Researcher: The target is an archaeal 5-formyltetrahydrofolate cyclo-ligase.

Target sequence: MDIKDYERKVLEMCRDFKTIFIYISKDDEVETRNIIKYLMFSGKRVVVPLSNIEKNEIELSEIGEFELLQKGAYGIDEPKKRIAVTKEDIEIFFVPGRMFDEKGNRKGRGKGYFDRFLEKIKGKKRIVGLCYRHQLMNKLETNEWDIPVDEIILAD

Starting minibinder: MIKKYEIEYKGNKIKYEVDIWYMPDHKALVLIVRKDNGESYFVIARAPKSFTDEEVEEIGEELAKASIGELEELKKKLKKRGVNVLIN

In silico complex, binder last:
């Protein structure tokens, strides 16, 4: 019945934005499916990442309102219709991570797919990490190529 | 924006807080109600672009004052005006 506090914070943060990037949560990532549902219902354009395994990169796709209405939030694994969207159209980016620190450093799953994706927008666009408390470390050792987030929202 | 309301029920005053945000570019609103009797709910409403900001704010006030039992009927009434409402 209730919206969770972190979900409310994301909605409030997006109040004046029209086009929002957000990941579709998997495994131990902060849950995003309700956020996606709420953003789309309020009329915002929601853009999600799609993995391109052949090119080792992340591609962008907008989620269609019809698809959400047919399946609800529980059925959002991957959009069936691929609508091309550029990074320049997106006003704010919500990104996952396995670990974060308080300086915004993050570690993902492996080969730096998100770091390569974020490289071209760091310093130009607002990047927000969603994290559970157990994923927030005191200090992460990072490589030169790791792209930090600008801020973190704790989900618990 | 948090607004405070007070209603009378069976001789008792019930206070509640409403946290309401308007998204004028989308003619939409988000409303969260927390009552001191432990009840809570939230609502997202989205009106056609033809609505004025004042009309959307009137819808928000209607939703904020509605009891939980009245919300489903209000949702149906608003739907006839093209306003889509999500109640959670």
């Amino acid at each position: 019945m209730d919206i969770k506090d972190y979900e409310r914070k994301v909605l409030e943060m997006c109040r004046d934005f029209k086009t929002i990037f957000i990941y579709i949560s998997k495994d131990d990532e902060v849950e995003t499916r309700n956020i996606i549902k709420y953003l789309m219902f309020s009329g915002k354009r929601v853009v999600v990442p799609l993995s391109n395994i052949e090119k080792n990169e992340i591609e962008l796709s907008e989620i269609g309102e019809f698809e959400l209405l047919q399946k609800g939030a529980y059925g959002i694994d991957e959009p069936k219709k691929r609508i091309a969207v550029t990074k320049e159209d997106i006003e704010i980016f919500f990104v996952p991570g396995r670990m974060f620190d308080e300086k915004g450093n993050r570690k993902g799953r492996g080969k730096g797919y998100f770091d390569r994706f974020l490289e071209k927008i760091k310093g130009k666009k607002r990047i927000v990490g969603l994290c559970y408390r157990h994923q927030l470390m005191n200090k992460l050792e990072t490589n030169e190529w790791d792209i930090p987030v600008d801020e973190i929202i704790l989900a618990d | 924006m948090i607004k405070k309301y007070e209603i009378e029920y069976k001789g008792n005053k019930i206070k509640y807080e409403v946290d309401i945000w308007y998204m004028p570019d989308h003619k939409a609103l988000v409303l969260i109600v927390r009552k001191d009797n432990g009840e809570s709910y939230f609502v997202i409403a989205r009106a056609p672009k033809s609505f004025t900001d004042e009309e959307v704010e009137e819808i928000g006030e209607e939703l904020a004052k509605a009891s939980i039992g009245e919300l489903e009927e209000l949702k149906k009434k608003l739907k006839k005006r093209g306003v889509n409402v999500l109640i959670n």

Modeller: All structures and binding outcomes here are computed predictions, and none has been measured.

Researcher: The first round is p.Ala28Tyr/p.Ser40Ala/p.Arg46Tyr. Binder Ala28 touches target Ser42, Ser40 hydrogen-bonds to target Asp2, and Arg46 meets target Gly43. What happens?

Modeller: It comes out behind in the prediction, with no reliable pose. Alanine cannot keep that hydrogen bond, and the tyrosines may crowd the interface.

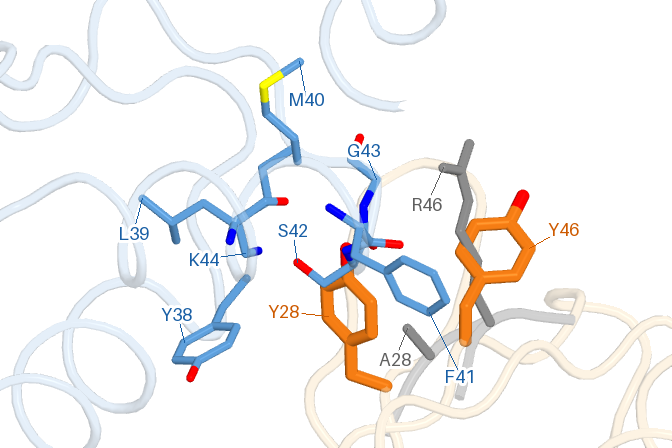
Replacements p.Arg46Tyr/p.Ala28Tyr are overlaid on the earlier pose near target Tyr38 to Lys44, with old side chains gray, new ones orange and target residues blue. The close-ups each come from a single predicted structure, whose polar contacts are dashed; a bond that most other predictions lack is treated as absent in the text.

Researcher: And p.Asp25Asn/p.Val56Ile? Binder loop residue Asp25 lies against target Lys18, while helical Val56 has no steady contact.

Modeller: This is predicted to impair binding, and placement is uncertain. Losing a negative charge beside lysine could be responsible.

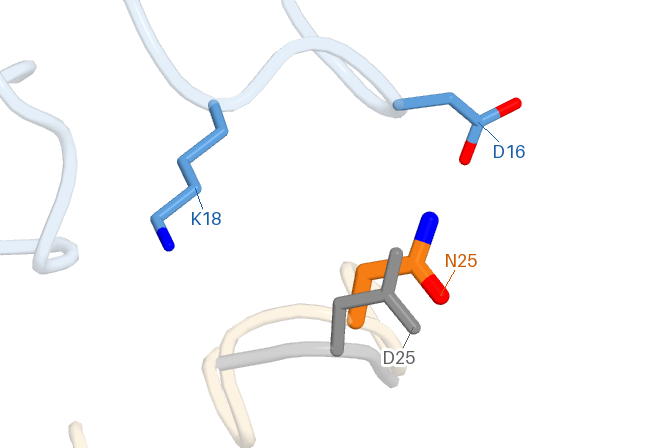
Replacement p.Asp25Asn is shown with target Asp16 and Lys18.

Researcher: What about p.Asp19Asn/p.Ser40Arg, both in the binder's strands? Asp19 grazes target Arg8, and Ser40 bonds to target Asp2.

Modeller: The pair comes out ahead in the prediction and becomes the baseline. Asn19 hydrogen-bonds to target Glu12. Arg40 only brushes target Met1 and Asp2, but binder Arg34 gains a salt bridge to Asp2. A more positive surface may suit these acidic residues.

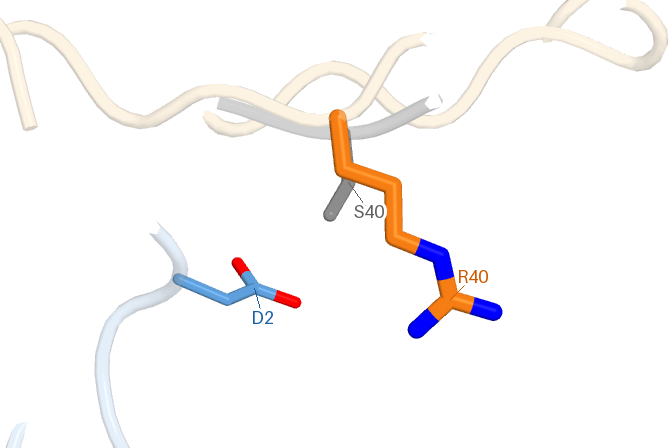
Replacement p.Ser40Arg is shown with target Asp2.

Researcher: Next is p.Arg46Lys/p.Ile68Gly. Binder Arg46 now hydrogen-bonds to the target's Phe41 backbone and touches its Ser42 and Gly43. Binder Ile68, in the second helix, makes no lasting contact.

Modeller: It falls far behind in the prediction, without a dependable pose. Glycine may destabilize the helix, or lysine may lose the backbone bond.

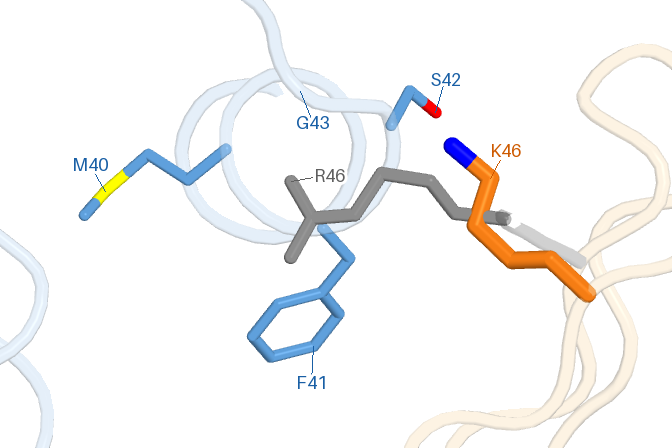
Replacement p.Arg46Lys is shown with target Met40 to Gly43.

Researcher: How does p.Met23Ser fare alone? In the binder's second strand, Met23 rests against target Arg15, Ser42 and Lys44.

Modeller: It is predicted to improve binding and is carried forward. Ser23 merely skims target Ser42 and Gly43, and the pose shifts. Binder Trp21 leaves target Arg8 and Glu12 for Ser42 and Lys44, binder Asn19 reaches target Arg15, and binder Asp25 leaves target Lys18. The smaller side chain probably makes room for tryptophan to settle.

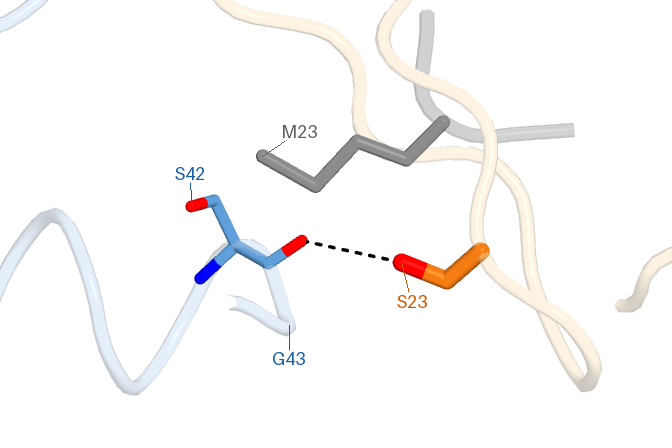
Replacement p.Met23Ser is shown near target Ser42 and Gly43, with the old binder overlaid on the new pose.

Researcher: Then p.Asn12Gln/p.Arg34Lys? Binder Asn12 has no regular partner, while Arg34 forms the salt bridge with target Asp2.

Modeller: The prediction puts it far behind. Neither new residue holds a contact, and binder Asn19 loses its packing on target Arg15. Lysine keeps the charge but may lack the reach and forked tip needed to hold Asp2.

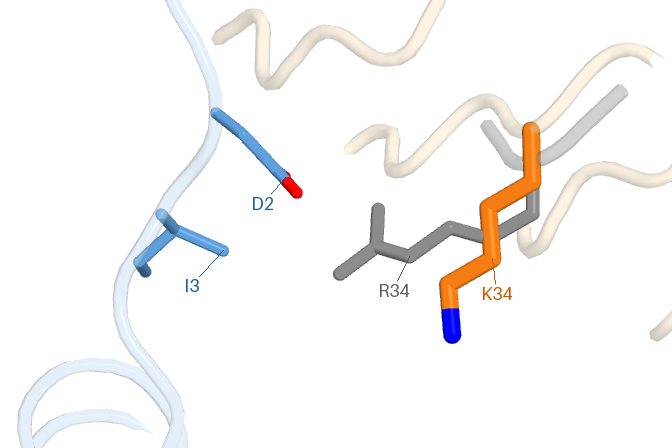
Replacement p.Arg34Lys is shown with target Asp2 and Ile3.

Researcher: Consider p.Phe42Trp. Binder Phe42, in the fourth strand, shares a backbone hydrogen bond with target Met1 and nestles against its Asp2, Ile3, Leu11 and Tyr38.

Modeller: It is predicted to impair binding severely, and no trustworthy pose emerges. The larger ring probably overfills this mostly hydrophobic site.

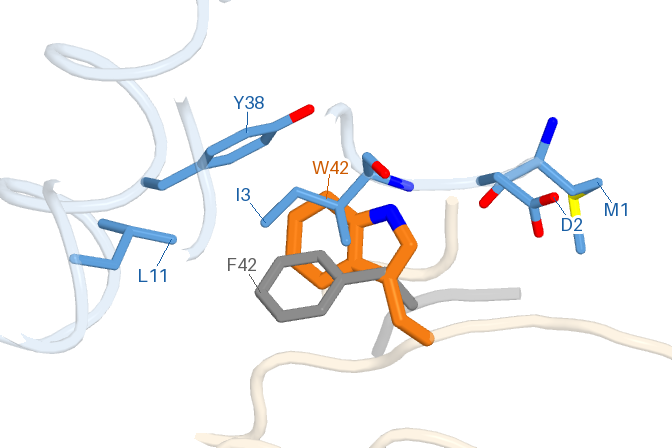
Replacement p.Phe42Trp is shown with target Met1, Asp2, Ile3, Leu11 and Tyr38.

Researcher: And p.Ser23Glu/p.Ala28Thr? Binder Ser23 brushes target Ser42 and Gly43, and Ala28 sits against that same serine.

Modeller: This lands far behind in the prediction, with uncertain placement. Both replacements add bulk where space seems scarce, though either could dominate.

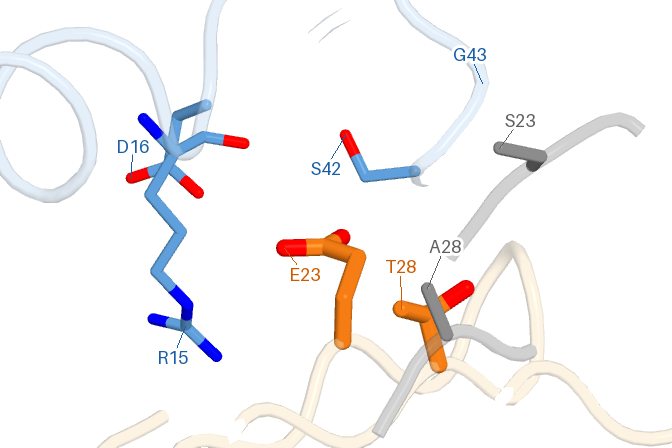
Replacements p.Ser23Glu/p.Ala28Thr are overlaid on the earlier pose near target Arg15, Asp16, Ser42 and Gly43.

Researcher: What of p.Leu71Phe/p.Leu86Asp/p.Asn88His? Binder Leu71 touches target Met1, and Leu86 covers target Lys37 and Phe41. The binder's terminal Asn88 hydrogen-bonds to target Tyr38 and the backbone of Met1 and Asp2.

Modeller: Predicted binding is greatly impaired, and the pose is unresolved. Aspartate is a poor partner for an aromatic face, and histidine may disrupt the terminal bonds.

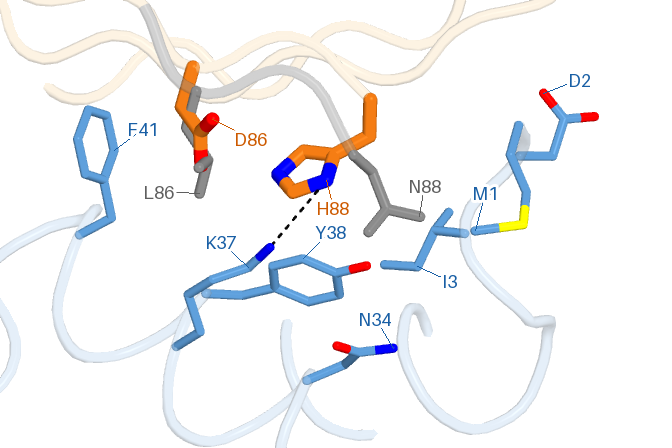
Replacements p.Asn88His/p.Leu86Asp are shown with target residues including Met1, Asp2, Lys37, Tyr38 and Phe41.

Researcher: Now p.Asn19Asp/p.Tyr22His/p.Arg46Lys. Binder Asn19 hydrogen-bonds to target Arg15, Tyr22 has no steady contact, and Arg46 leans on target Phe41.

Modeller: The trio comes out far ahead in the prediction and becomes the baseline. Asp19 forms a salt bridge with target Arg15, His22 stays uninvolved, and Lys46 only grazes target Phe41. The restored aspartate may help because the shifted pose gives it a charged partner, although its effect isn't isolated. Lys46 is evidently tolerable here, which casts suspicion on the earlier Gly68.

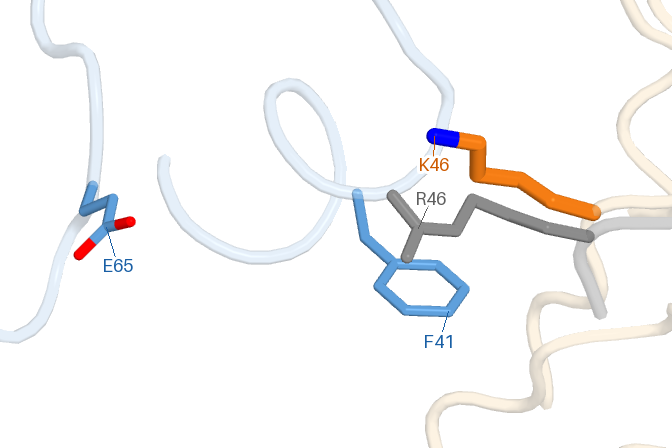
Replacement p.Arg46Lys is shown with target Phe41 and Glu65.

Researcher: How about p.Asp19Ser/p.Phe42Leu/p.Ala45Leu? Binder Asp19 pairs with target Arg15, Phe42 fills the site by target Ile3 and Leu11, and Ala45 skims target Phe41.

Modeller: It trails far behind in the prediction. Ser19 hydrogen-bonds to target Glu12 instead, Leu42 retains only target Ile3 and Tyr38, and Leu45 adds little. The lost salt bridge and thinner packing probably both cost something.

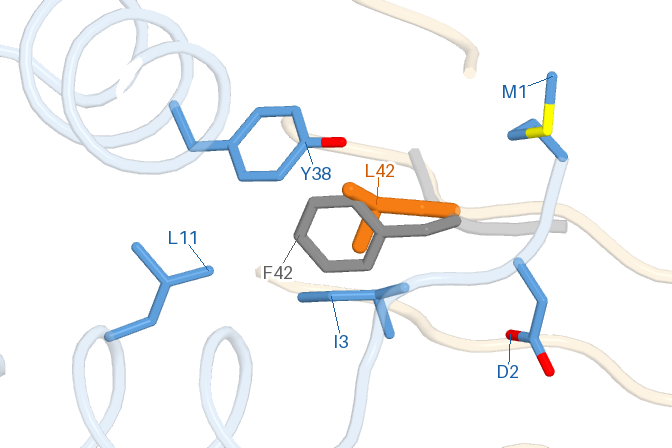
Replacement p.Phe42Leu is shown with target Met1, Asp2, Ile3, Leu11 and Tyr38.

Researcher: And p.Val85Leu/p.Leu86Ile, in the binder's fifth strand? Val85 grazes target Phe41, while Leu86 lies against target Lys37, Tyr38 and Phe41.

Modeller: They are predicted to impair binding sharply, yet both keep their partners. Binder Arg34 approaches the like-charged target Arg8, and binder Phe42 loses target Asp2. Altered branching might nudge the sheet, but the local contacts don't explain the drop.

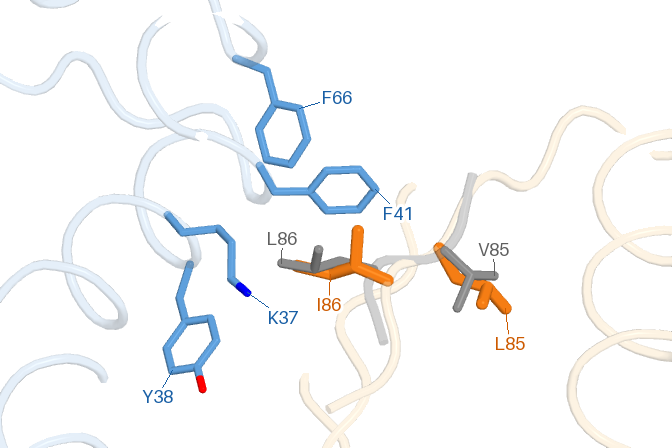
Replacements p.Leu86Ile/p.Val85Leu are shown with target Lys37, Tyr38, Phe41 and Phe66.

Researcher: What does p.Tyr41Trp do? Binder Tyr41 rests on target Met1.

Modeller: It comes out far behind in the prediction. Trp41 hardly reaches Met1. Binder Ile32 loses target Ile3, binder Arg34 and Phe42 lose target Asp2, and binder Arg40 nears target Arg8. The bulkier ring seems to unsettle the grip on the target's N-terminus.

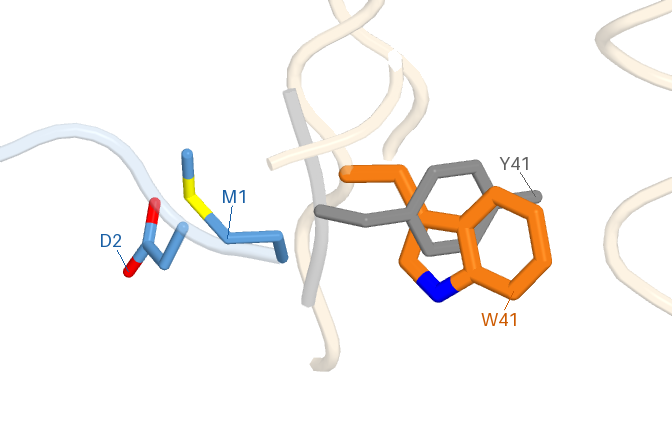
Replacement p.Tyr41Trp is shown with target Met1 and Asp2.

Researcher: Take p.Trp21Phe/p.Val85Leu/p.Asn88Phe. Binder Trp21 spans target Leu11, Arg15, Ser42 and Lys44. Val85 brushes target Phe41, and Asn88 hydrogen-bonds to target Lys37 and Tyr38.

Modeller: Predicted binding is heavily impaired, with no convincing pose. Phenylalanine covers less surface than tryptophan and cannot make asparagine's side-chain bonds, so either replacement could matter, as could Leu85.

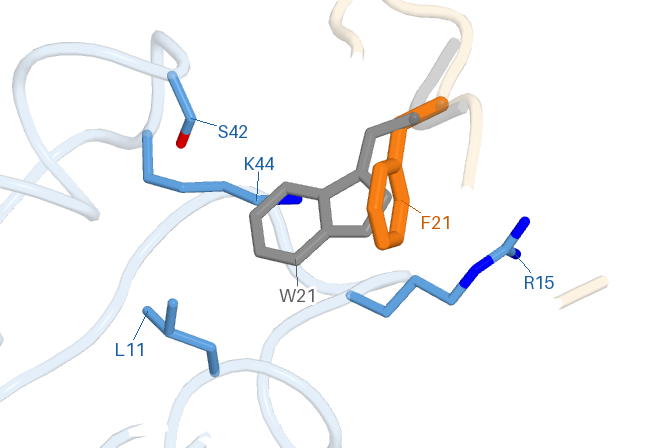
Replacement p.Trp21Phe is overlaid on the earlier pose near target Leu11, Arg15, Ser42 and Lys44.

Researcher: And p.Asn84His? Binder Asn84 just reaches target Phe41.

Modeller: It comes out about level in the prediction, so the baseline stays. Histidine makes the same glancing contact, suggesting a peripheral position.

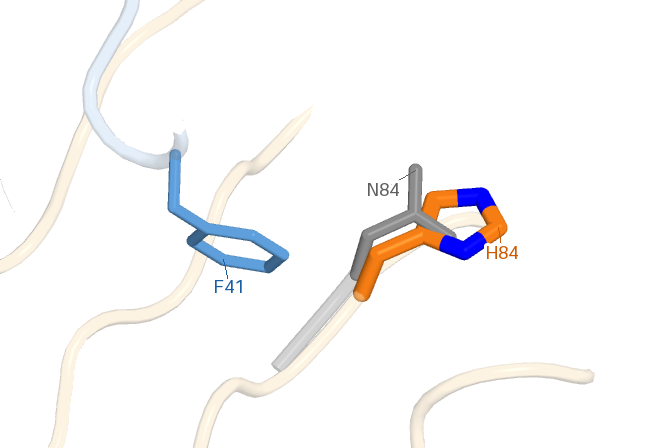
Replacement p.Asn84His is shown with target Phe41.

Researcher: Then p.Asp19Val/p.Ile87Thr? Binder Asp19 bridges to target Arg15, and Ile87 touches target Met1.

Modeller: The prediction leaves it far behind and without a reliable pose. Valine cannot pair with a charge, and threonine offers methionine less hydrophobic surface.

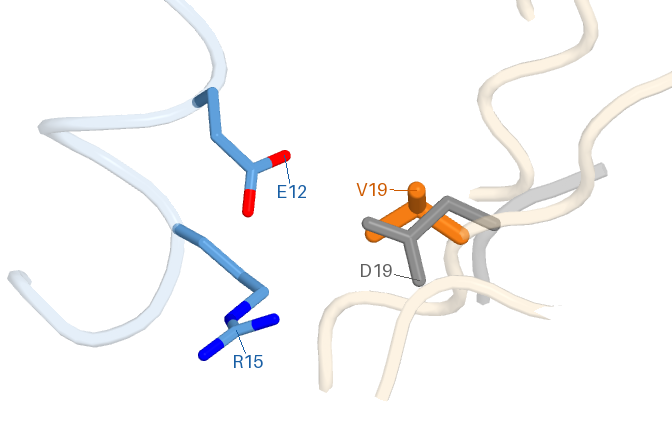
Replacement p.Asp19Val is shown with target Glu12 and Arg15.

Researcher: What about p.Asp19Glu/p.Ile44Val? Binder Asp19 holds target Arg15, while Ile44 sits against target Tyr38, Phe41 and Ser42.

Modeller: It is predicted to impair binding. Glu19 keeps the salt bridge and Val44 keeps its neighbours, but binder Ile20 loses its backbone bond to target Arg15, and binder Asn88 its bond to target Lys37. Side-chain length may matter at either position.

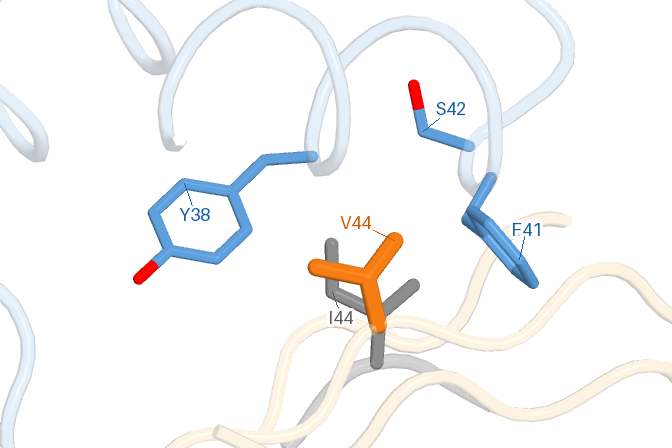
Replacement p.Ile44Val is shown with target Tyr38, Phe41 and Ser42.

Researcher: Which design is best overall?

Modeller: The baseline from round ten, carrying p.Tyr22His/p.Met23Ser/p.Ser40Arg/p.Arg46Lys, with Asp19 restored. It comes out far ahead of the start in the prediction, and its interface is modelled with confidence.

Its sequence: MIKKYEIEYKGNKIKYEVDIWHSPDHKALVLIVRKDNGERYFVIAKAPKSFTDEEVEEIGEELAKASIGELEELKKKLKKRGVNVLIN

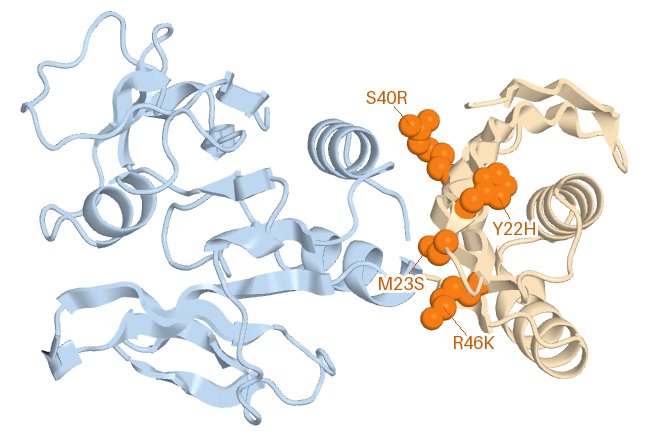
The final complex shows the target in pale blue and the binder in pale orange, with side chains that differ from the start as orange spheres.

Researcher: What does this target want from a binder?

Modeller: The predictions favor a closely fitted sheet with hydrophobic packing and matched charges. Binder Phe42 and Ile32 cover target Ile3, Ile44 and Leu86 cover target Tyr38 and Phe41, and Tyr41 and Ile87 meet target Met1. Binder Trp21 spans target Leu11 to Lys44, apparently helped by small residues at binder positions 23 and 28.

For polar contacts, they favor binder Asp19 opposite target Arg15, Glu17 opposite target Arg8, Arg34 and Arg40 beside target Asp2, and Asn88 bonding to target Lys37 and Tyr38.

They argue most directly against tryptophan at binder positions 41 and 42, and against methionine at 23. With less certainty, since these replacements came in groups, they disfavor removing the charge at 19, shrinking Trp21 or Phe42, and putting a charge at 86. Even conservative replacements at the main contacts deserve caution.